# Editing a minibinder against nicotinamide N-methyltransferase

The target is nicotinamide N-methyltransferase from Cordycipitaceae.

Target sequence: MSYAELFESILEPEIEDADEETFWLYSQPHPSSDLGFVDPRAASVEVRVGGTDFTVHQSPGVLSSDRAGGTTGAVLWKISPVFADWLAAPTNFLFSRSLLGADSAVLELGCGVSPLNALALAPRVASHTLTDQAYVRRLIRRNIDDGVASLARKSSKHRPAGRISFETLDWETDATPPAPGGFDAVLAVDCVYNAALVPPLVQTCADACRRRGAKRVHSGAAAA

Starting binder: MSEEEKKKEIYRKLIKEFKKLKFETKALIIPAKKKGKPIAILLIAANEEGKIAIFFKTIEIEE

A model of the two together, with the target as the first chain:
């Protein structure tokens, strides 16, 4: 797919200036009762994504710890199953417009304890690499294993789901995980809270999309 | 700066930084199940090879 074809395929409905639309949305009143965690005190929560029920194990104790870099990924956010369910929709334009397909490699930044996006996409992509800080590793590995088992029970007639893995990734210090043709998509679901982290986050996305061996493109001189 | 202004600055900075790296950006509204109320916005950045980065935020608007 050419660049021009990509943007033509996602311009319907007509899309205004992204800065203007982002500004408008943040100017609107927000009901706080619909944001936050699913159930921050539970050891596990059950959610339904793409017609499949999943159990997500979480760590209420780690949420309240004093770890550097924050620990809000230790419990499941209400946004996580919402976005995963959107990804799972059969008519999702990422697939109908061929932005993603069976050979696609996906990278996810800031996954926390949730493998839900990976589980939603696994029937339709080749691989999904989940990344976050080390403190989530034990729970995310457990949640991946449980989720894959749930998919296998429901989808026994279909080909095997794509591979799901977890790696730690620090946007300021680490090289991106390897993918020979580059990652086809990078997902970042509400995982940046500090404007100072935006340049390393964007560089991480660009590096992840770069084909192995291609010249790296850096964000250039300071913005005016 | 209010919390809302800080969030706007983060998204403006995302757009600015992606454009420096020759990604184009678009914002897409995912319609609510109830007609006329957006429940999410996607920010999509795409490069010349069709590789994408997707940023996602849920929004509920009070009546």
């Amino acid at each position: 797919m050419s660049y021009a074809e990509l943007f033509e395929s996602i311009l319907e409905p007509e899309i205004e200036d992204a800065d203007e639309e982002t500004f408008w949305l943040y100017s609107q009143p927000h009901p706080s009762s619909d944001l936050g965690f699913v159930d921050p005190r539970a050891a596990s929560v059950e959610v339904r994504v793409g017609g499949t029920d999943f159990t997500v194990h979480q760590s209420p104790g780690v949420l309240s710890s004093d770890r550097a870099g924050g620990t809000t990924g230790a419990v499941l956010w209400k946004i996580s199953p919402v976005f995963a369910d959107w990804l799972a929709a059969p008519t999702n334009f990422l697939f109908s417009r061929s932005l993603l397909g069976a050979d696609s490699a996906v990278l996810e930044l800031g996954c926390g304890v949730s493998p839900l996006n990976a589980l939603a996409l696994a029937p339709r992509v080749a691989s999904h690499t989940l990344t976050d800080q080390a403190y989530v590793r034990r729970l995310i590995r457990r949640n991946i294993d449980d989720g894959v088992a749930s998919l296998a029970r429901k989808s026994s007639k279909h080909r095997p789901a794509g591979r799901i893995s977890f790696e730690t990734l620090d946007w300021e210090t680490d090289a991106t995980p390897p993918a020979p043709g580059g990652f086809d998509a990078v997902l970042a679901v509400d995982c940046v809270y500090n404007a100072a982290l935006v340049p390393p986050l964007v560089q991480t996305c660009a590096d992840a999309c770069r084909r192995r061996g291609a010249k790296r493109v850096h964000s250039g001189a300071a913005a005016a | 700066m209010s919390e809302e202004e800080k969030k706007k600055e983060i998204y403006r900075k995302l757009i600015k930084e992606f454009k420096k790296l020759k990604f184009e950006t678009k914002a897409l509204i995912i319609p609510a199940k109830k007609k006329g109320k957006p429940i999410a916005i996607l920010l999509i950045a795409a490069n010349e090879e069709g590789k994408i980065a997707i940023f996602f935020k849920t929004i509920e608007i009070e009546e």

All structures and outcomes here are computed predictions about the interface, not measurements.

## The strands and their neighbours

The first variant changes binder A to M at position 46, I to L at 52 and I to L at 59. Predicted binding is improved, making this the baseline, the design that receives further edits until one outranks it. The longer M46 trades target L6 for Y3, L59 moves from target H30 to L25, and L52 keeps the backbone pairing with target D184 and V186. Binder Y11 also gains a hydrogen bond to target E21. No single edit can be credited.

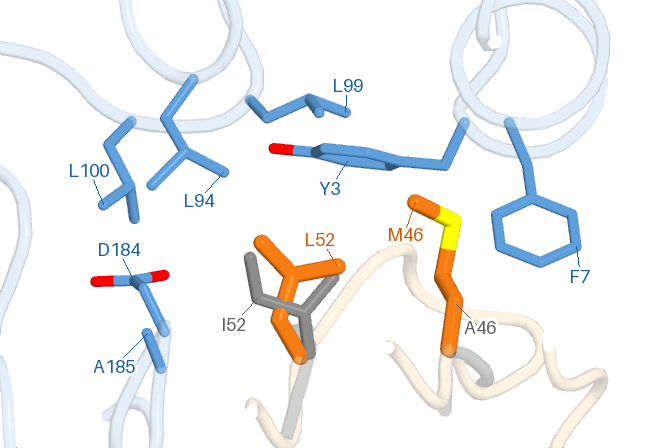
I to L at 52 and A to M at 46 near target Y3, F7 and A185, with old side chains gray, new ones orange and target residues blue. Each close-up shows one of several predicted models, with close polar atoms joined by dashes; only those that persist from model to model count as bonds in the text.

Changing I to V at position 10, K to N at 51 and E to L at 60 is predicted to impair binding. Binder V10 keeps the same partners, while L60 leaves target S33. The short, neutral N51 loses a salt bridge to target D184 and a hydrogen bond to G181, plausibly the main cost.

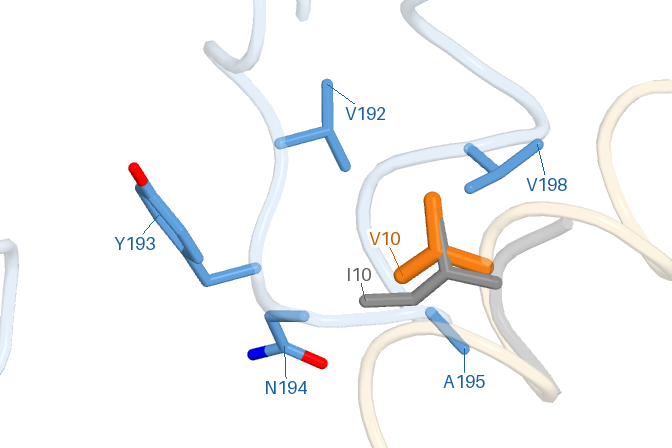
I to V at 10, beside target V192, Y193 and A195.

With T to P at position 25, K to S at 26, K to Q at 57 and T to P at 58, predicted binding is unchanged. Serine keeps the hydrogen bond to target E12 but drops those to F7 and I10, and binder P58 loses hydrogen bonding to target D190. These bonds appear dispensable here.

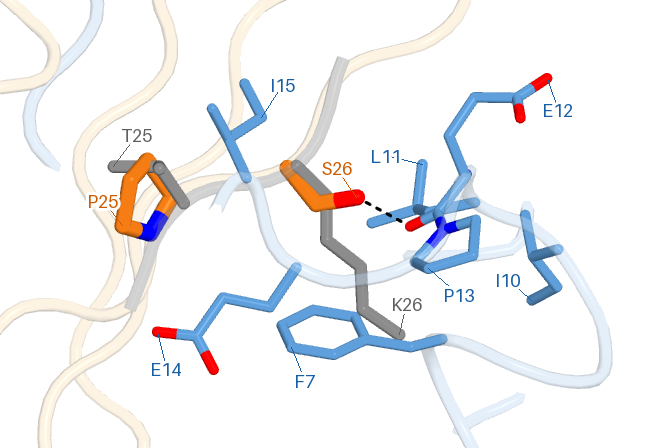
K to S at 26 and T to P at 25, near target F7, E12 and I15.

A variant with E to R at position 17, L to Y at 52 and A to L at 53 ranks worse. Backbone pairing with target D184 and V186 passes from binder position 52 to 53, suggesting that the bulkier side chains push the strand out of register. Binder R17 also loses target V198.

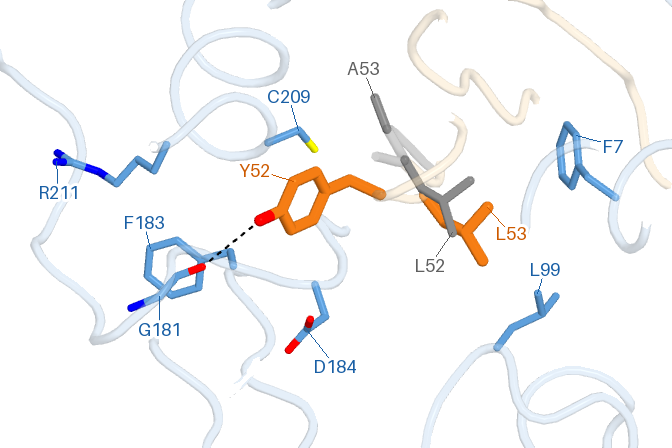
L to Y at 52 and A to L at 53 near target L99, D184 and C209, with the old binder overlaid on the new pose.

Next come K to S at position 26, L to I at 42, and F to V at both 55 and 56. The set is predicted to be beneficial and becomes the baseline. Binder V56 retains phenylalanine's contacts, including target I79, F83 and V189, while V55 gives up target L201 and C205, and I42 gives up target F93. Valine and isoleucine branch near the backbone and favor strands, which may outweigh the lost packing.

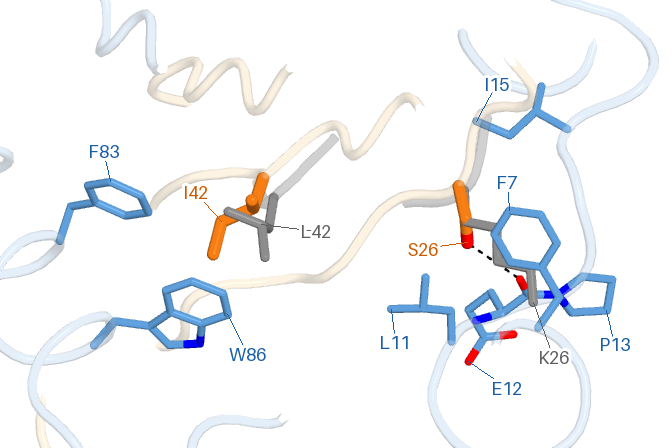
K to S at 26 and L to I at 42, near target F7, F83 and W86.

## The helix and the adjoining sheet

Editing I to F at position 10, K to P at 16 and I to V at 54 is expected to hurt. Binder F10 reaches target V198 and L201, but P16 loses a salt bridge to target D19 and V54 loses target L94. Proline may also strain the helix, since it lacks a backbone hydrogen-bond donor.

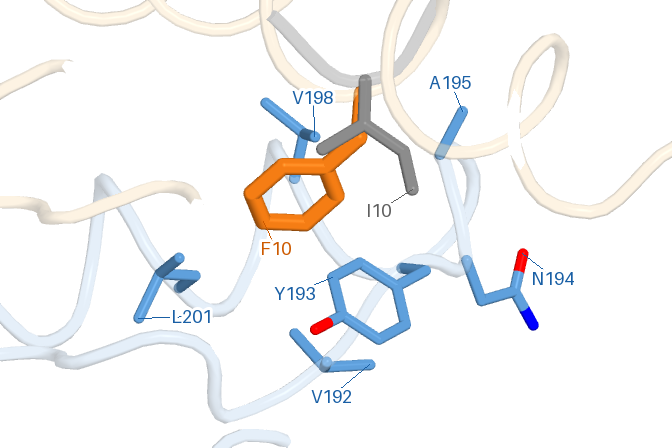
I to F at 10, beside target Y193, V198 and L201.

The combination of E to D at position 4, I to V at 15, I to L at 44 and E to Q at 48 is predicted to be neutral. Binder L44 exchanges target L11 for F7 and F93, perhaps offsetting the contacts that fade at the other three positions.

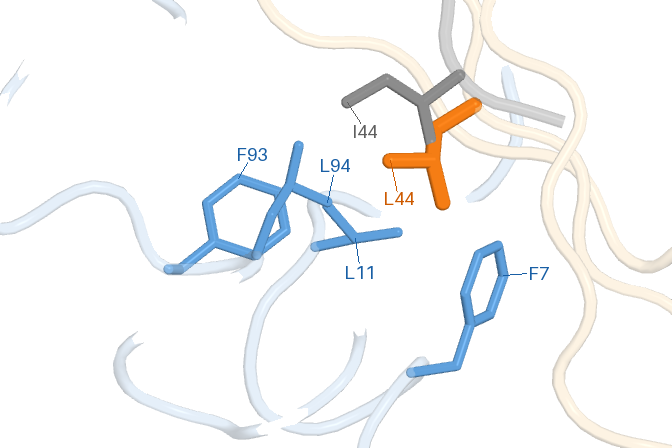
I to L at 44, among target F7, L11 and F93.

Predicted binding also holds steady with L to K at position 21, E to K at 24 and T to N at 25. Binder K24 turns a repulsion with target E14 into a salt bridge. K21 hydrogen-bonds to target Q203 but abandons V202 and V217 through S219, so gains and losses may cancel.

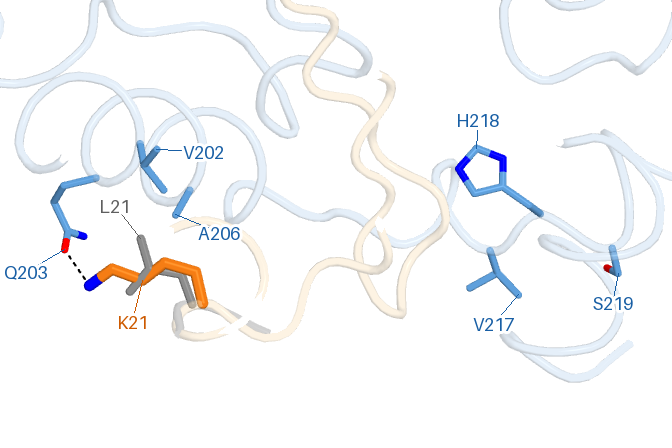
L to K at 21, near target Q203, A206 and V217.

Changing E to R at position 24, E to D at 49 and K to R at 51 leaves the ranking about the same. Binder R24 and D49 form salt bridges with target E14 and R211 respectively. R51 preserves the bridge to target D184 but sits near the positive R211. Extra charge pairs need not bring a net gain.

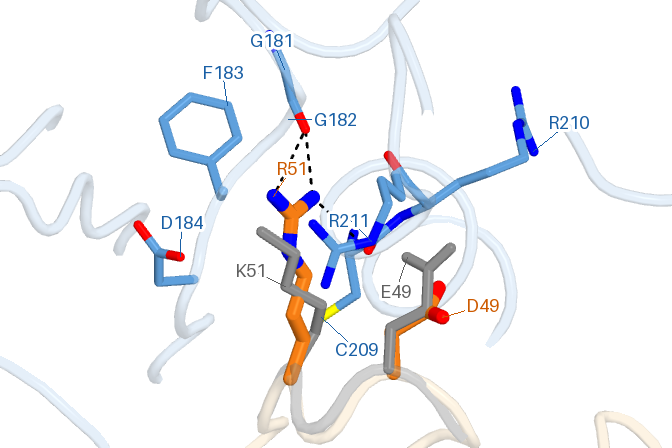
K to R at 51 and E to D at 49, near target D184 and R211.

Reversing the first edits, with M to A at position 46, L to I at 52 and L to I at 59, is predicted to be neutral. Binder A46 still meets target Y3, I52 keeps the strand pairing, and I59 returns to target H30. The contacts do not explain why the earlier advantage is absent. The baseline retains M46, L52 and L59.

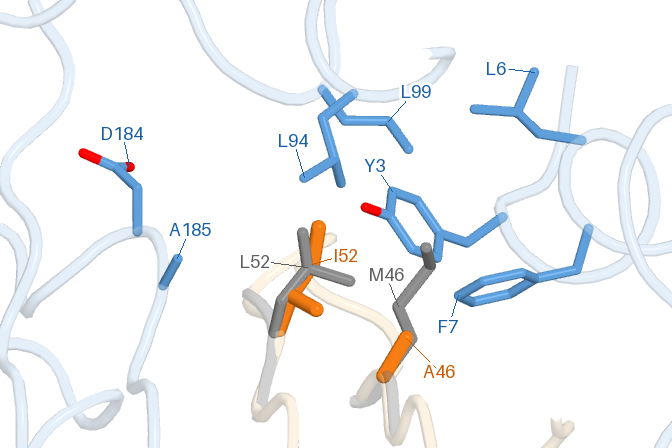
L to I at 52 and M to A at 46, near target Y3, F7 and L99.

With I to T at position 15, E to P at 17 and F to V at 18, predicted binding is sharply reduced. Binder T15 only grazes target A18, P17 loses target V198 and P199, and V18 loses target C205 and scarcely reaches V202. Thinner hydrophobic packing and a proline within the helix could both contribute.

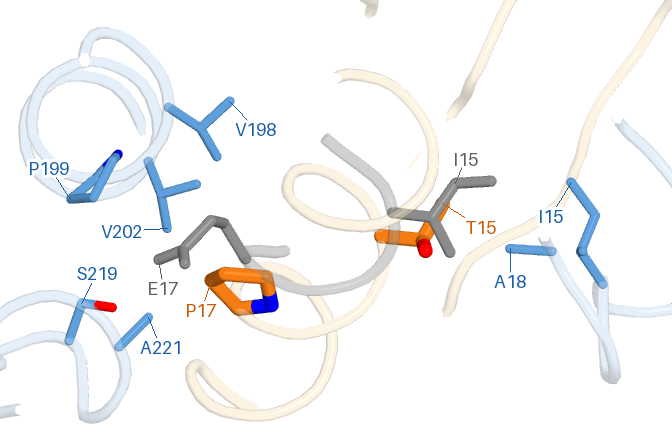
E to P at 17 and I to T at 15, near target A18, V198 and V202.

## The loops and the paired strand

A variant carrying K to E at position 37, P to V at 38, E to K at 48 and E to V at 60 ranks level with the baseline. Binder position 37 loses target P31, and 48 loses a backbone hydrogen bond to target Y3. The other two had only glancing contacts, so these loop positions seem to contribute little.

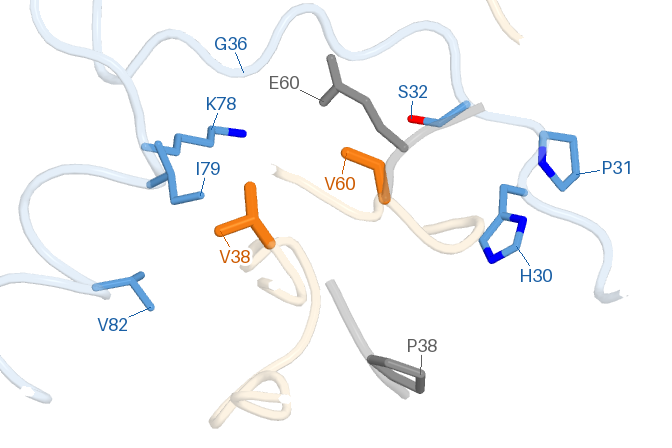
E to V at 60 and P to V at 38, near target H30, P31 and S32.

Changing N to F at position 47, E to F at 48 and I to V at 54 is predicted to be strongly deleterious. Binder F47 settles against target Y3, L6, F7, L11 and L99, and F48 against target C209 and R210. The pose shifts, however, and binder L21 loses target V217 through S219. V54 loses target F83 and, again, L94. Both variants with this valine rank worse, though neither isolates it.

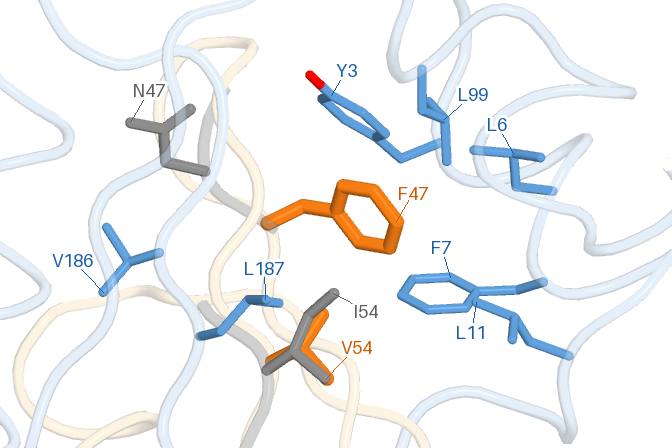
I to V at 54 and N to F at 47, near target Y3, F7 and L187.

The set of L to F at position 52, A to E at 53 and K to R at 57 ranks far worse. The binder cannot be placed reliably, so only the old contacts offer clues. Binder L52 lies against target L99 and A185, A53 against target C205, and K57 pairs with target D190. Added bulk and a possibly buried charge may disrupt the paired strand.

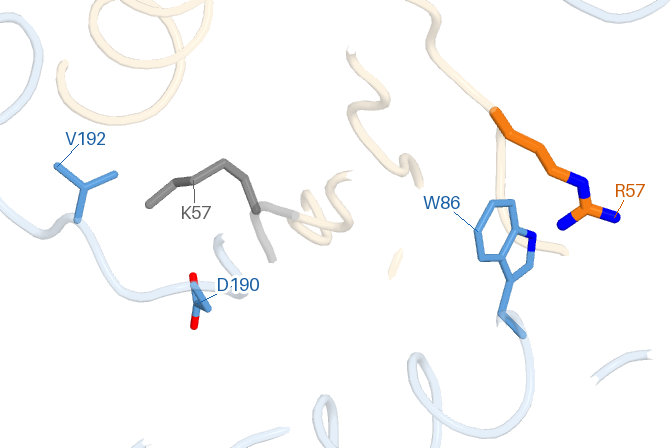
K to R at 57 near target D190 and V192, with the variant overlaid on the baseline pose.

Predicted binding is unchanged by E to L at position 17, M to F at 46 and E to N at 62. Binder L17 keeps target V198, P199 and V202, suggesting that packing matters more than charge there. F46 adds target F7 and L11, but binder I44 loses that same L11. Position 62 has no lasting contact.

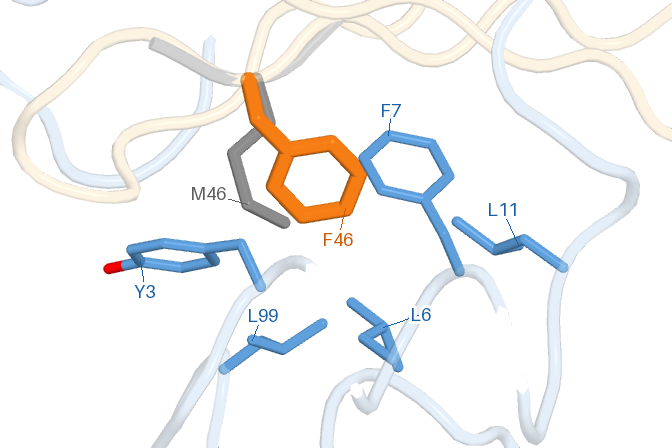
M to F at 46, among target Y3, F7, L11 and L99.

Editing K to R at position 8, E to D at 60 and E to L at 62 is expected neither to help nor to hurt. Binder R8 rests on target T22 and Y26 as lysine does, D60 picks up target L35, and L62 stays free.

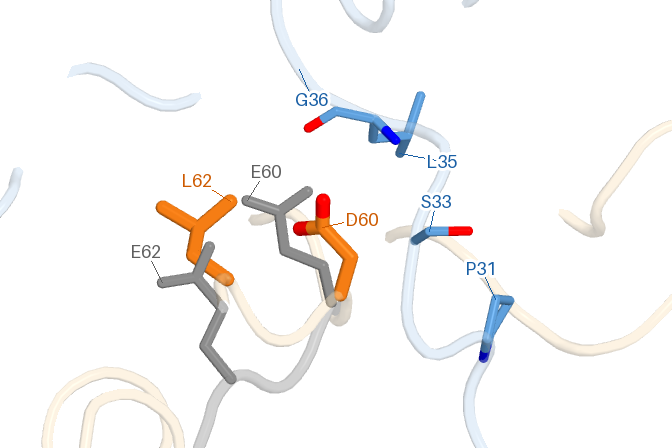
E to D at 60 and E to L at 62, near target S33 and L35.

## The interface as a whole

The best design comes from the fifth variant and carries S26, I42, M46, L52, V55, V56 and L59. It ranks better than the start, and its interface is confidently predicted.

Final binder: MSEEEKKKEIYRKLIKEFKKLKFETSALIIPAKKKGKPIAIILIAMNEEGKLAIVVKTLEIEE

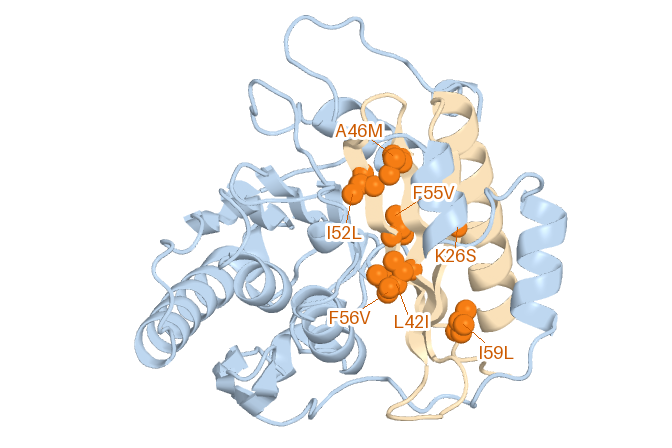
The final complex, with the target pale blue, the binder pale orange and side chains that differ from the start as orange spheres.

The predictions favor a binder strand paired with the target backbone from D184 to D190, bearing modest hydrophobic side chains: leucine or isoleucine at 52, alanine at 53, isoleucine at 54 and valine at 55 and 56. They also favor lysine or arginine at binder position 51, facing target D184, and an unbroken helix with an aliphatic residue at 15 and F18 against target V202 and C205. Binder position 46 accepts small or large nonpolar residues.

Because the edits come in groups, the cautions are inferences. Designs rank better without proline at 16 or 17, aromatics at 47, 48 or 52, bulk or charge at 53, or smaller side chains at 18 and 54. Extra peripheral salt bridges and changes to the binder's tail bring no predicted gain.